# A nanobody against a DUF2281 domain-containing protein from Bacteroidota

Target sequence: MKGIIRYIKNDICAIELQNTFFVIFEDFLGISDVDDIVSGNLESLGETNIRNESKNMDLVGFLDDIYLNEDEAKEKLKS

Starting nanobody: QVQLQESGGGLVQAGGSLRLSCAASGNSFSTMIMGWYRQAPGKEREFVAAILYDGRPIYADSVKGRFTISRDNAKNTVYLQMNSLKPEDTAVYYCASLRYKYWGQGTQVTVSS

Folding the sequences together gives this model.
Amino acid sequence: MKGIIRYIKNDICAIELQNTFFVIFEDFLGISDVDDIVSGNLESLGETNIRNESKNMDLVGFLDDIYLNEDEAKEKLKS
Amino acid sequence: QVQLQESGGGLVQAGGSLRLSCAASGNSFSTMIMGWYRQAPGKEREFVAAILYDGRPIYADSVKGRFTISRDNAKNTVYLQMNSLKPEDTAVYYCASLRYKYWGQGTQVTVSS
């Protein structure tokens, strides 16, 4: 599945999925930017690898939360 | 708590090779994702390579095919083999524990033409 990074704080990305839900992904590499397109398994919590299509690079990180709306995702980034 | 110490930097001519080492203290090295970053004067620190605890590497495009990251869990050490070095590889190279955000103090690599 694909998503778009809408918000980043301290390398923690809020990613909007095609189904309009948001997920929280901590980018361990610290290389992602807002508006980057990502792909992979974005529905399984925990440590995972995804693809940053905009950067043509694999990412390693942690899916902290799934099935959020936009307001919930923004709140998660505040701390 | 993890302490990281880089070594193996130095001066090398373009086209040459260097091998950087990063020794980690502590008991949890085998569960860490380790990486190398570099910073040239006046530039932001940039990602070079990472290695997962299962040994799978990730490289920045600028170093693919020239640099190799590896790890030896028995020695609590991560390595960066740098081949075909270019002047633009000149930087301070930092070892990092990515998730825990521990950084070493850096080792200077200088590539002359």

Everything said here about structure, binding and ranking comes from computed prediction; none of it has been measured.

## CDR2 and CDR3 against the strands and Phe28

Trial 1 is I58Y. Numbering simply runs along each chain. The binder's Ile58, in CDR2, rests against the target's Val60. The mutation is predicted to be harmful, so the starting design remains the current lead. Tyr58 has no reliably modelled placement; its larger, more polar side chain may suit this greasy contact less well.

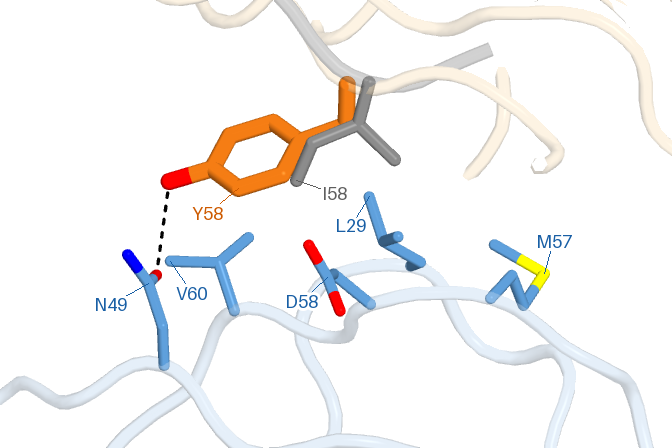
Close-up of I58Y, with the old side chain in gray, the new one in orange and target residues Leu29, Asn49, Met57, Asp58 and Val60 in blue. Throughout, dashed lines are the polar contacts of just the one model drawn; some don't hold up in repeat predictions, and the text doesn't count them.

Trial 2 moves to CDR3 with R99P. Arg99 lies against two target aromatics, Phe28 and Phe62. Replacing it is computed to be favorable, and the proline version becomes the current lead. Pro99 keeps Phe28 but gives up Phe62, while neighboring binder residue Leu98 loses its packing on the target's Leu29. A compact, rigid, nonpolar ring may suit Phe28 better than a long charged chain.

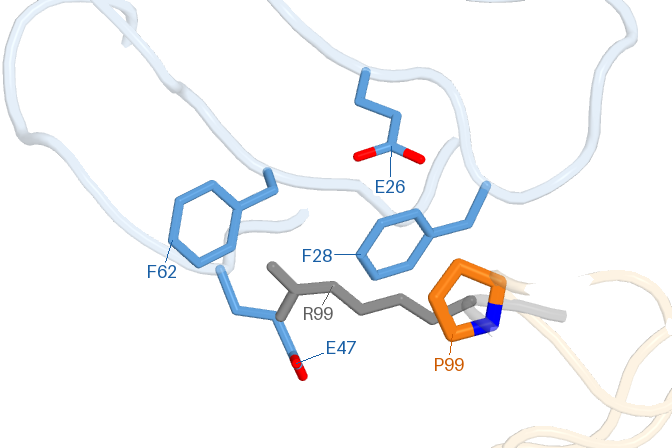
Close-up of R99P, with target residues Glu26, Phe28, Glu47 and Phe62.

Trial 3 pairs two CDR2 mutations, R56K + Y59A. In the current lead, Arg56 lightly touches the target's Asn49, and Tyr59 grazes its Met57. Together they are predicted to be helpful, and both are kept in the new lead. Lys56 lightly touches Asn49 and also Asp58, where opposite charges may help; Ala59 still grazes Met57. The pair is not separated here, so neither mutation earns the credit alone.

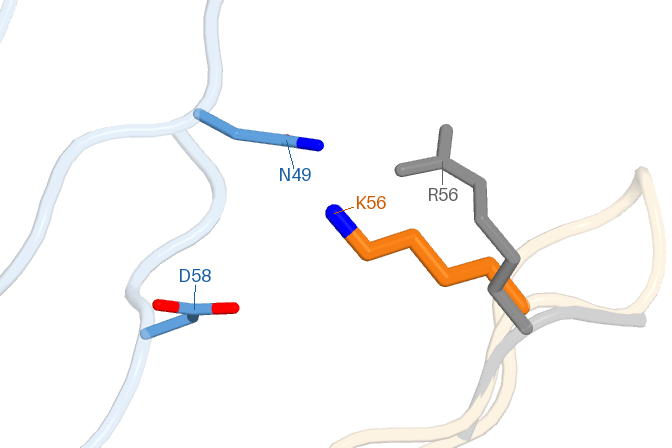
Close-up of R56K, with target residues Asn49 and Asp58.

## CDR1 and CDR2 over Glu47, Asn49 and Val60

Trial 4 combines I33W + Y53K + K56I. Ile33, in CDR1, packs against the target's Phe28 and Val60. Tyr53 hydrogen-bonds to Glu47 and packs against it, and Lys56 has its light contacts with Asn49 and Asp58. The combination is computed to be strongly unfavorable, and the lead stands. None of the three new side chains has a trustworthy placement. Tryptophan's bulk may be too much at position 33, but the trial cannot assign blame.

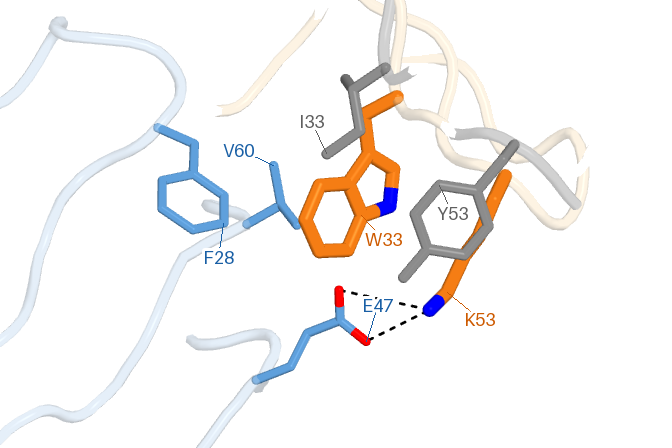
Close-up of I33W and Y53K, with target residues Phe28, Glu47 and Val60.

In trial 5, Y53W stands alone. The starting point is the same tyrosine, bonded to Glu47 and packed on it. This swap, too, is predicted to be harmful, and Tyr53 stays. Trp53 only skims Glu47, and the hydrogen bond is gone, which plausibly accounts for the drop.

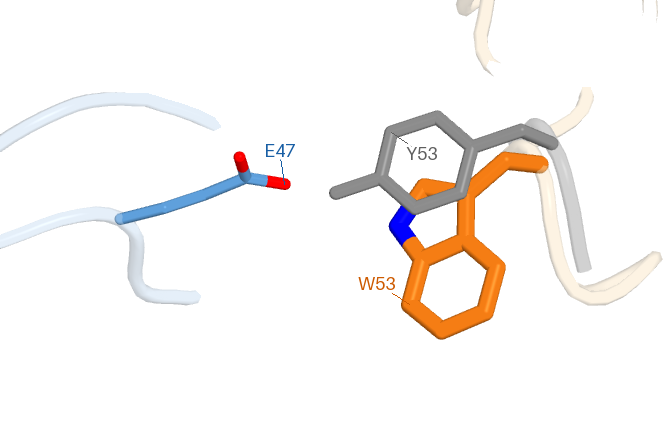
Close-up of Y53W, with target residue Glu47.

Trial 6 is L52Q, also in CDR2, where Leu52 packs on the target's Val60. The result is computed to be favorable, and Gln52 enters the current lead. It keeps the contact with Val60 and adds a hydrogen bond to Asn49. An amide side chain can serve a polar neighbor while its carbon chain lies along a greasy one, which is the likely gain.

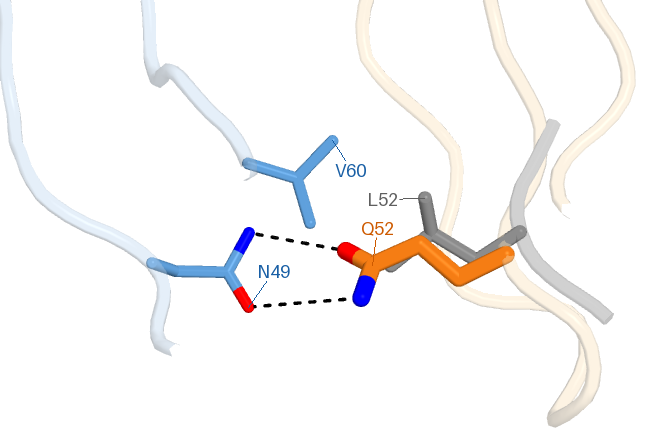
Close-up of L52Q, with target residues Asn49 and Val60.

## The margins of the three loops

Trial 7 is S30D in CDR1, where Ser30 has no steady contact with the target. The mutation is predicted to be harmless, with a ranking about level, and the lead is unchanged. Asp30 finds no steady partner either, so a small effect is unsurprising.

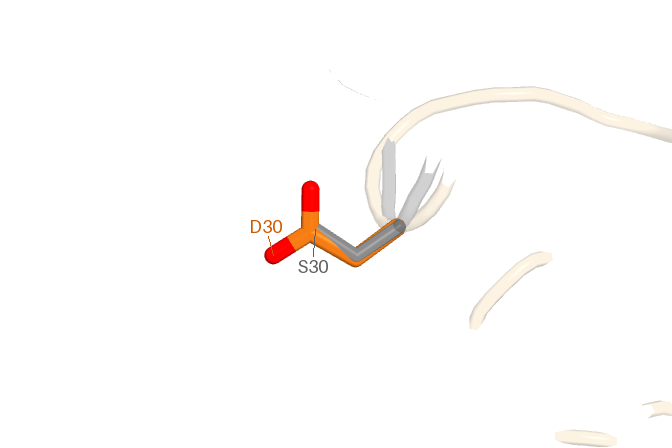
Close-up of S30D, with no target residue close enough to be drawn.

Trial 8, Y100V, concerns a CDR3 tyrosine that likewise makes no steady contact. Again the change is computed to be neutral, and Tyr100 remains in the lead. Val100 stays clear of the target as well, so losing the aromatic ring probably costs little here.

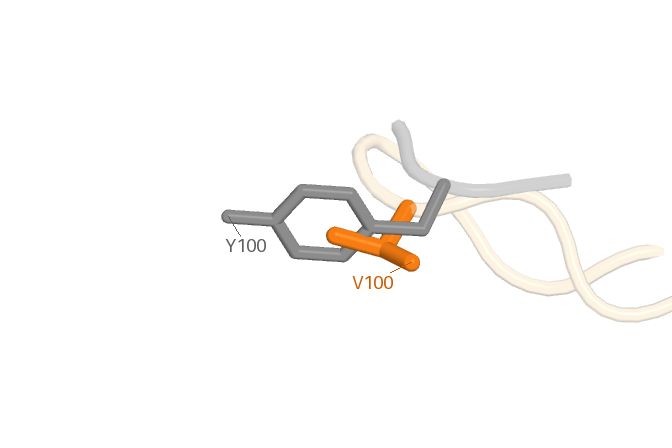
Close-up of Y100V, with no target residue close enough to be drawn.

Trial 9 returns to position 59 with A59H. Ala59 has only its faint touch on Met57. Histidine is predicted to be harmless, no better and no worse, so alanine stays. His59 makes the same faint touch, and binder residue Ile58 picks up packing on the target's Leu59. That extra contact brings no visible benefit; size at position 59 seems to matter little.

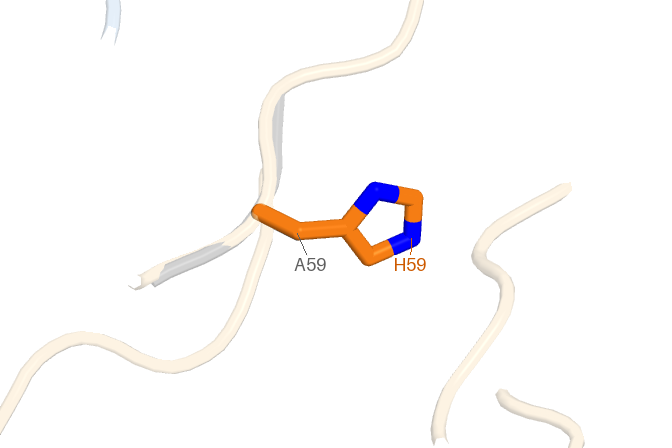
Close-up of A59H, with no target residue close enough to be drawn.

## Ile33 and Pro99 around Phe28

Trial 10 joins I33V + Q52L + P99R. Ile33 packs on Phe28 and Val60, Gln52 bonds to Asn49 and packs on Val60, and Pro99 rests on Phe28. The set is computed to be strongly unfavorable, and the lead does not move. No new side chain is placed with confidence. Losing the polar partner for Asn49 may contribute, though the three effects remain tangled.

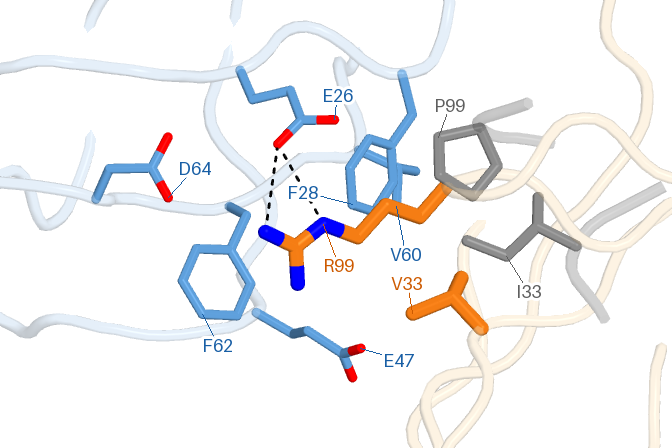
Close-up of P99R and I33V, with target residues Glu26, Phe28, Glu47, Val60, Phe62 and Asp64.

Trial 11 isolates a different change at the same CDR1 position, I33L. The old contacts are still Phe28 and Val60. Even this gentle swap is predicted to be harmful, and Ile33 is retained. Leu33 packs on the same two target residues, so the contacts do not explain the loss. The different branching of the side chain may fit less well.

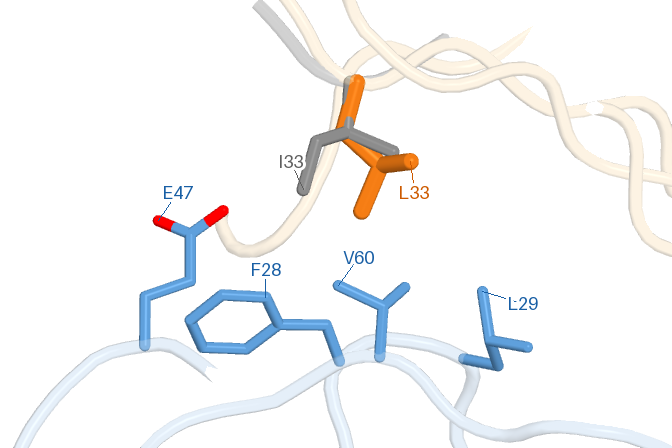
Close-up of I33L, with target residues Phe28, Leu29, Glu47 and Val60.

Trial 12 brings A59V + P99M + K101R. Ala59 grazes Met57, Pro99 packs on Phe28, and Lys101, in CDR3, forms a salt bridge with the target's Asp11. Jointly they are computed to be strongly unfavorable, leaving the lead as it was. Met99 still meets Phe28, Leu98 now joins it there, and Arg101 bridges both Asp11 and Glu26, but Val59 has no steady contact. Away from the mutations, binder residue Lys64 loses its hydrogen bond to the backbone of the target's Asn56. That loss may outweigh the added charge pairing, but no single mutation can be blamed.

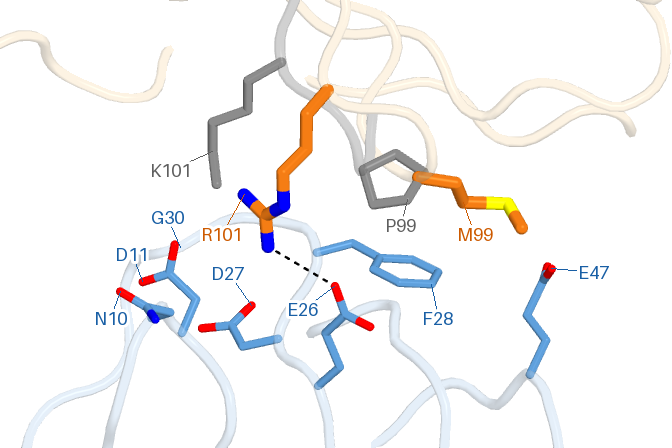
Close-up of K101R and P99M, with target residues Asn10, Asp11, Glu26, Asp27, Phe28, Gly30 and Glu47.

Trial 13 tests P99S by itself, again starting from proline on Phe28. This one mutation is predicted to be very harmful, and Pro99 stays. Ser99 still reaches Phe28, Leu98 packs there too, and Lys101 gains a salt bridge with Glu26. Yet framework residues Asp61 and Lys64 both lose their hydrogen bonds to Asn56. A small polar, flexible residue may hold CDR3 less firmly against the aromatic ring.

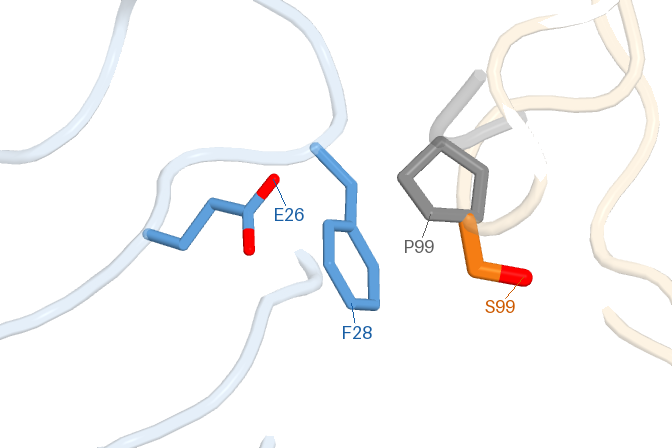
Close-up of P99S, with target residues Glu26 and Phe28.

## All three loops against the hydrophobic patch and Glu47

Trial 14 changes I33V + I58T + L98Y. Ile33 packs on Phe28 and Val60; Ile58 on Leu29, Asp58 and Val60; Leu98 lightly touches Phe28 and Leu29. The trio is computed to be strongly unfavorable, and the lead holds. None of the replacements has a dependable placement. Threonine and tyrosine bring polarity to a largely greasy patch, a possible reason, though the shares cannot be divided.

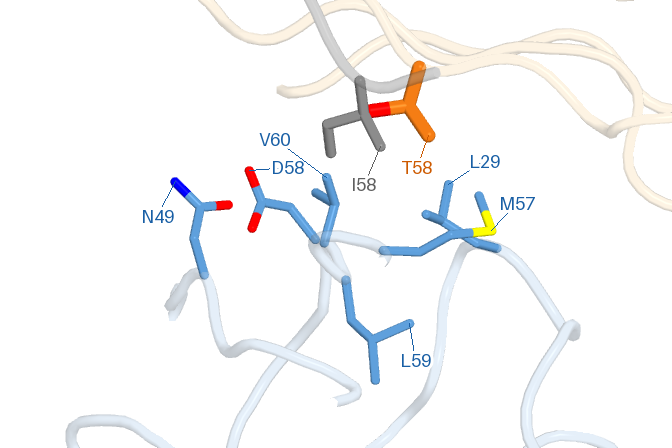
Close-up of I58T, with target residues Leu29, Asn49, Met57, Asp58, Leu59 and Val60.

Trial 15 is S30D + M32R + Y100V. None of Ser30, Met32 and Tyr100 has a steady contact with the target. The combination is predicted to be helpful and becomes the current lead. Arg32 forms a salt bridge with Glu47, while Asp30 and Val100 remain without steady contacts. Ile58 gains Leu59, and Tyr53 gives up its hydrogen bond to Glu47. Since S30D and Y100V are each neutral alone against the same lead, the new charge pair is the likeliest source of the gain, though M32R is never tried alone.

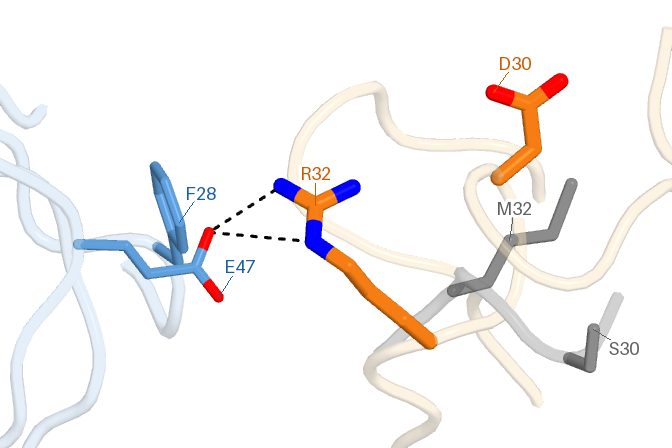
Close-up of M32R and S30D, with target residues Phe28 and Glu47.

Trial 16 is L98F, at the CDR3 leucine that lightly touches Phe28 and Leu29. It is computed to be unfavorable, so Leu98 remains. Phe98 packs more fully on both residues, and Ile58 exchanges Leu59 for Met57. More contact does not mean a better ranking here; the larger ring may disturb its surroundings, but the contacts do not settle it.

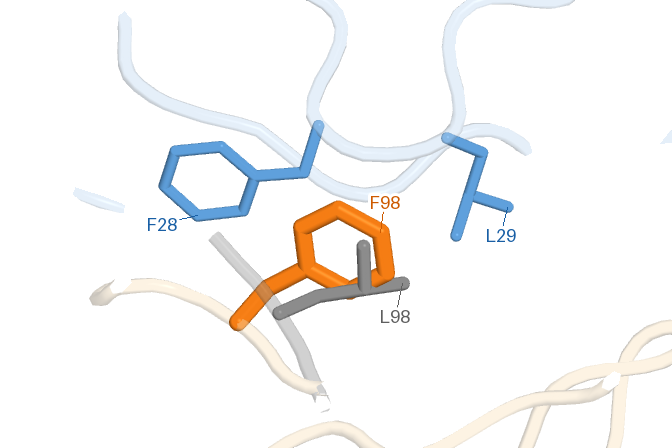
Close-up of L98F, with target residues Phe28 and Leu29.

## The whole interface

The best design overall is the one from trial 15, predicted to be far better than the start. It carries S30D, M32R, L52Q, R56K, Y59A, R99P and Y100V.

Final nanobody: QVQLQESGGGLVQAGGSLRLSCAASGNSFDTRIMGWYRQAPGKEREFVAAIQYDGKPIAADSVKGRFTISRDNAKNTVYLQMNSLKPEDTAVYYCASLPVKYWGQGTQVTVSS

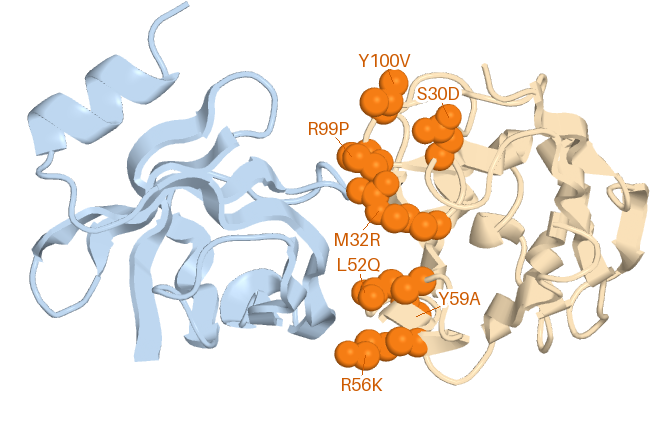
The whole final complex, with the target in pale blue, the binder in pale orange and the side chains that differ from the start as orange spheres.

What this target wants, as far as the predictions favor anything, is a greasy core with well-placed polar partners around it. Position 33 favors isoleucine against Phe28 and Val60: leucine alone ranks worse, and valine and tryptophan appear only in failing combinations. Position 58 also favors isoleucine, with tyrosine worse alone and threonine tested only in company. Position 99 favors proline on Phe28; serine is clearly worse by itself, while methionine's part in its losing combination is unresolved. At position 98, leucine is favored over phenylalanine.

Around that core, glutamine at 52 serves both Asn49 and Val60. Glu47 favors a partner that can bond or carry positive charge: tyrosine at 53 beats tryptophan, and arginine at 32 probably helps. Lysine at 56 may help near Asp58, but it arrived together with Y59A. Lys101 pairs with Asp11, and an extra bridge to Glu26 does not rescue the designs that gain one. Framework residues Tyr37, Phe47, Asp61 and Lys64 also make contacts, but they are never mutated, so their preferences remain untested.

The predictions advise against bulk or polarity added to the greasy core without a matching partner, and against judging a mutation by its number of contacts. Positions 30 and 100 tolerate the changes tried, as does 59 with histidine, so they offer little leverage.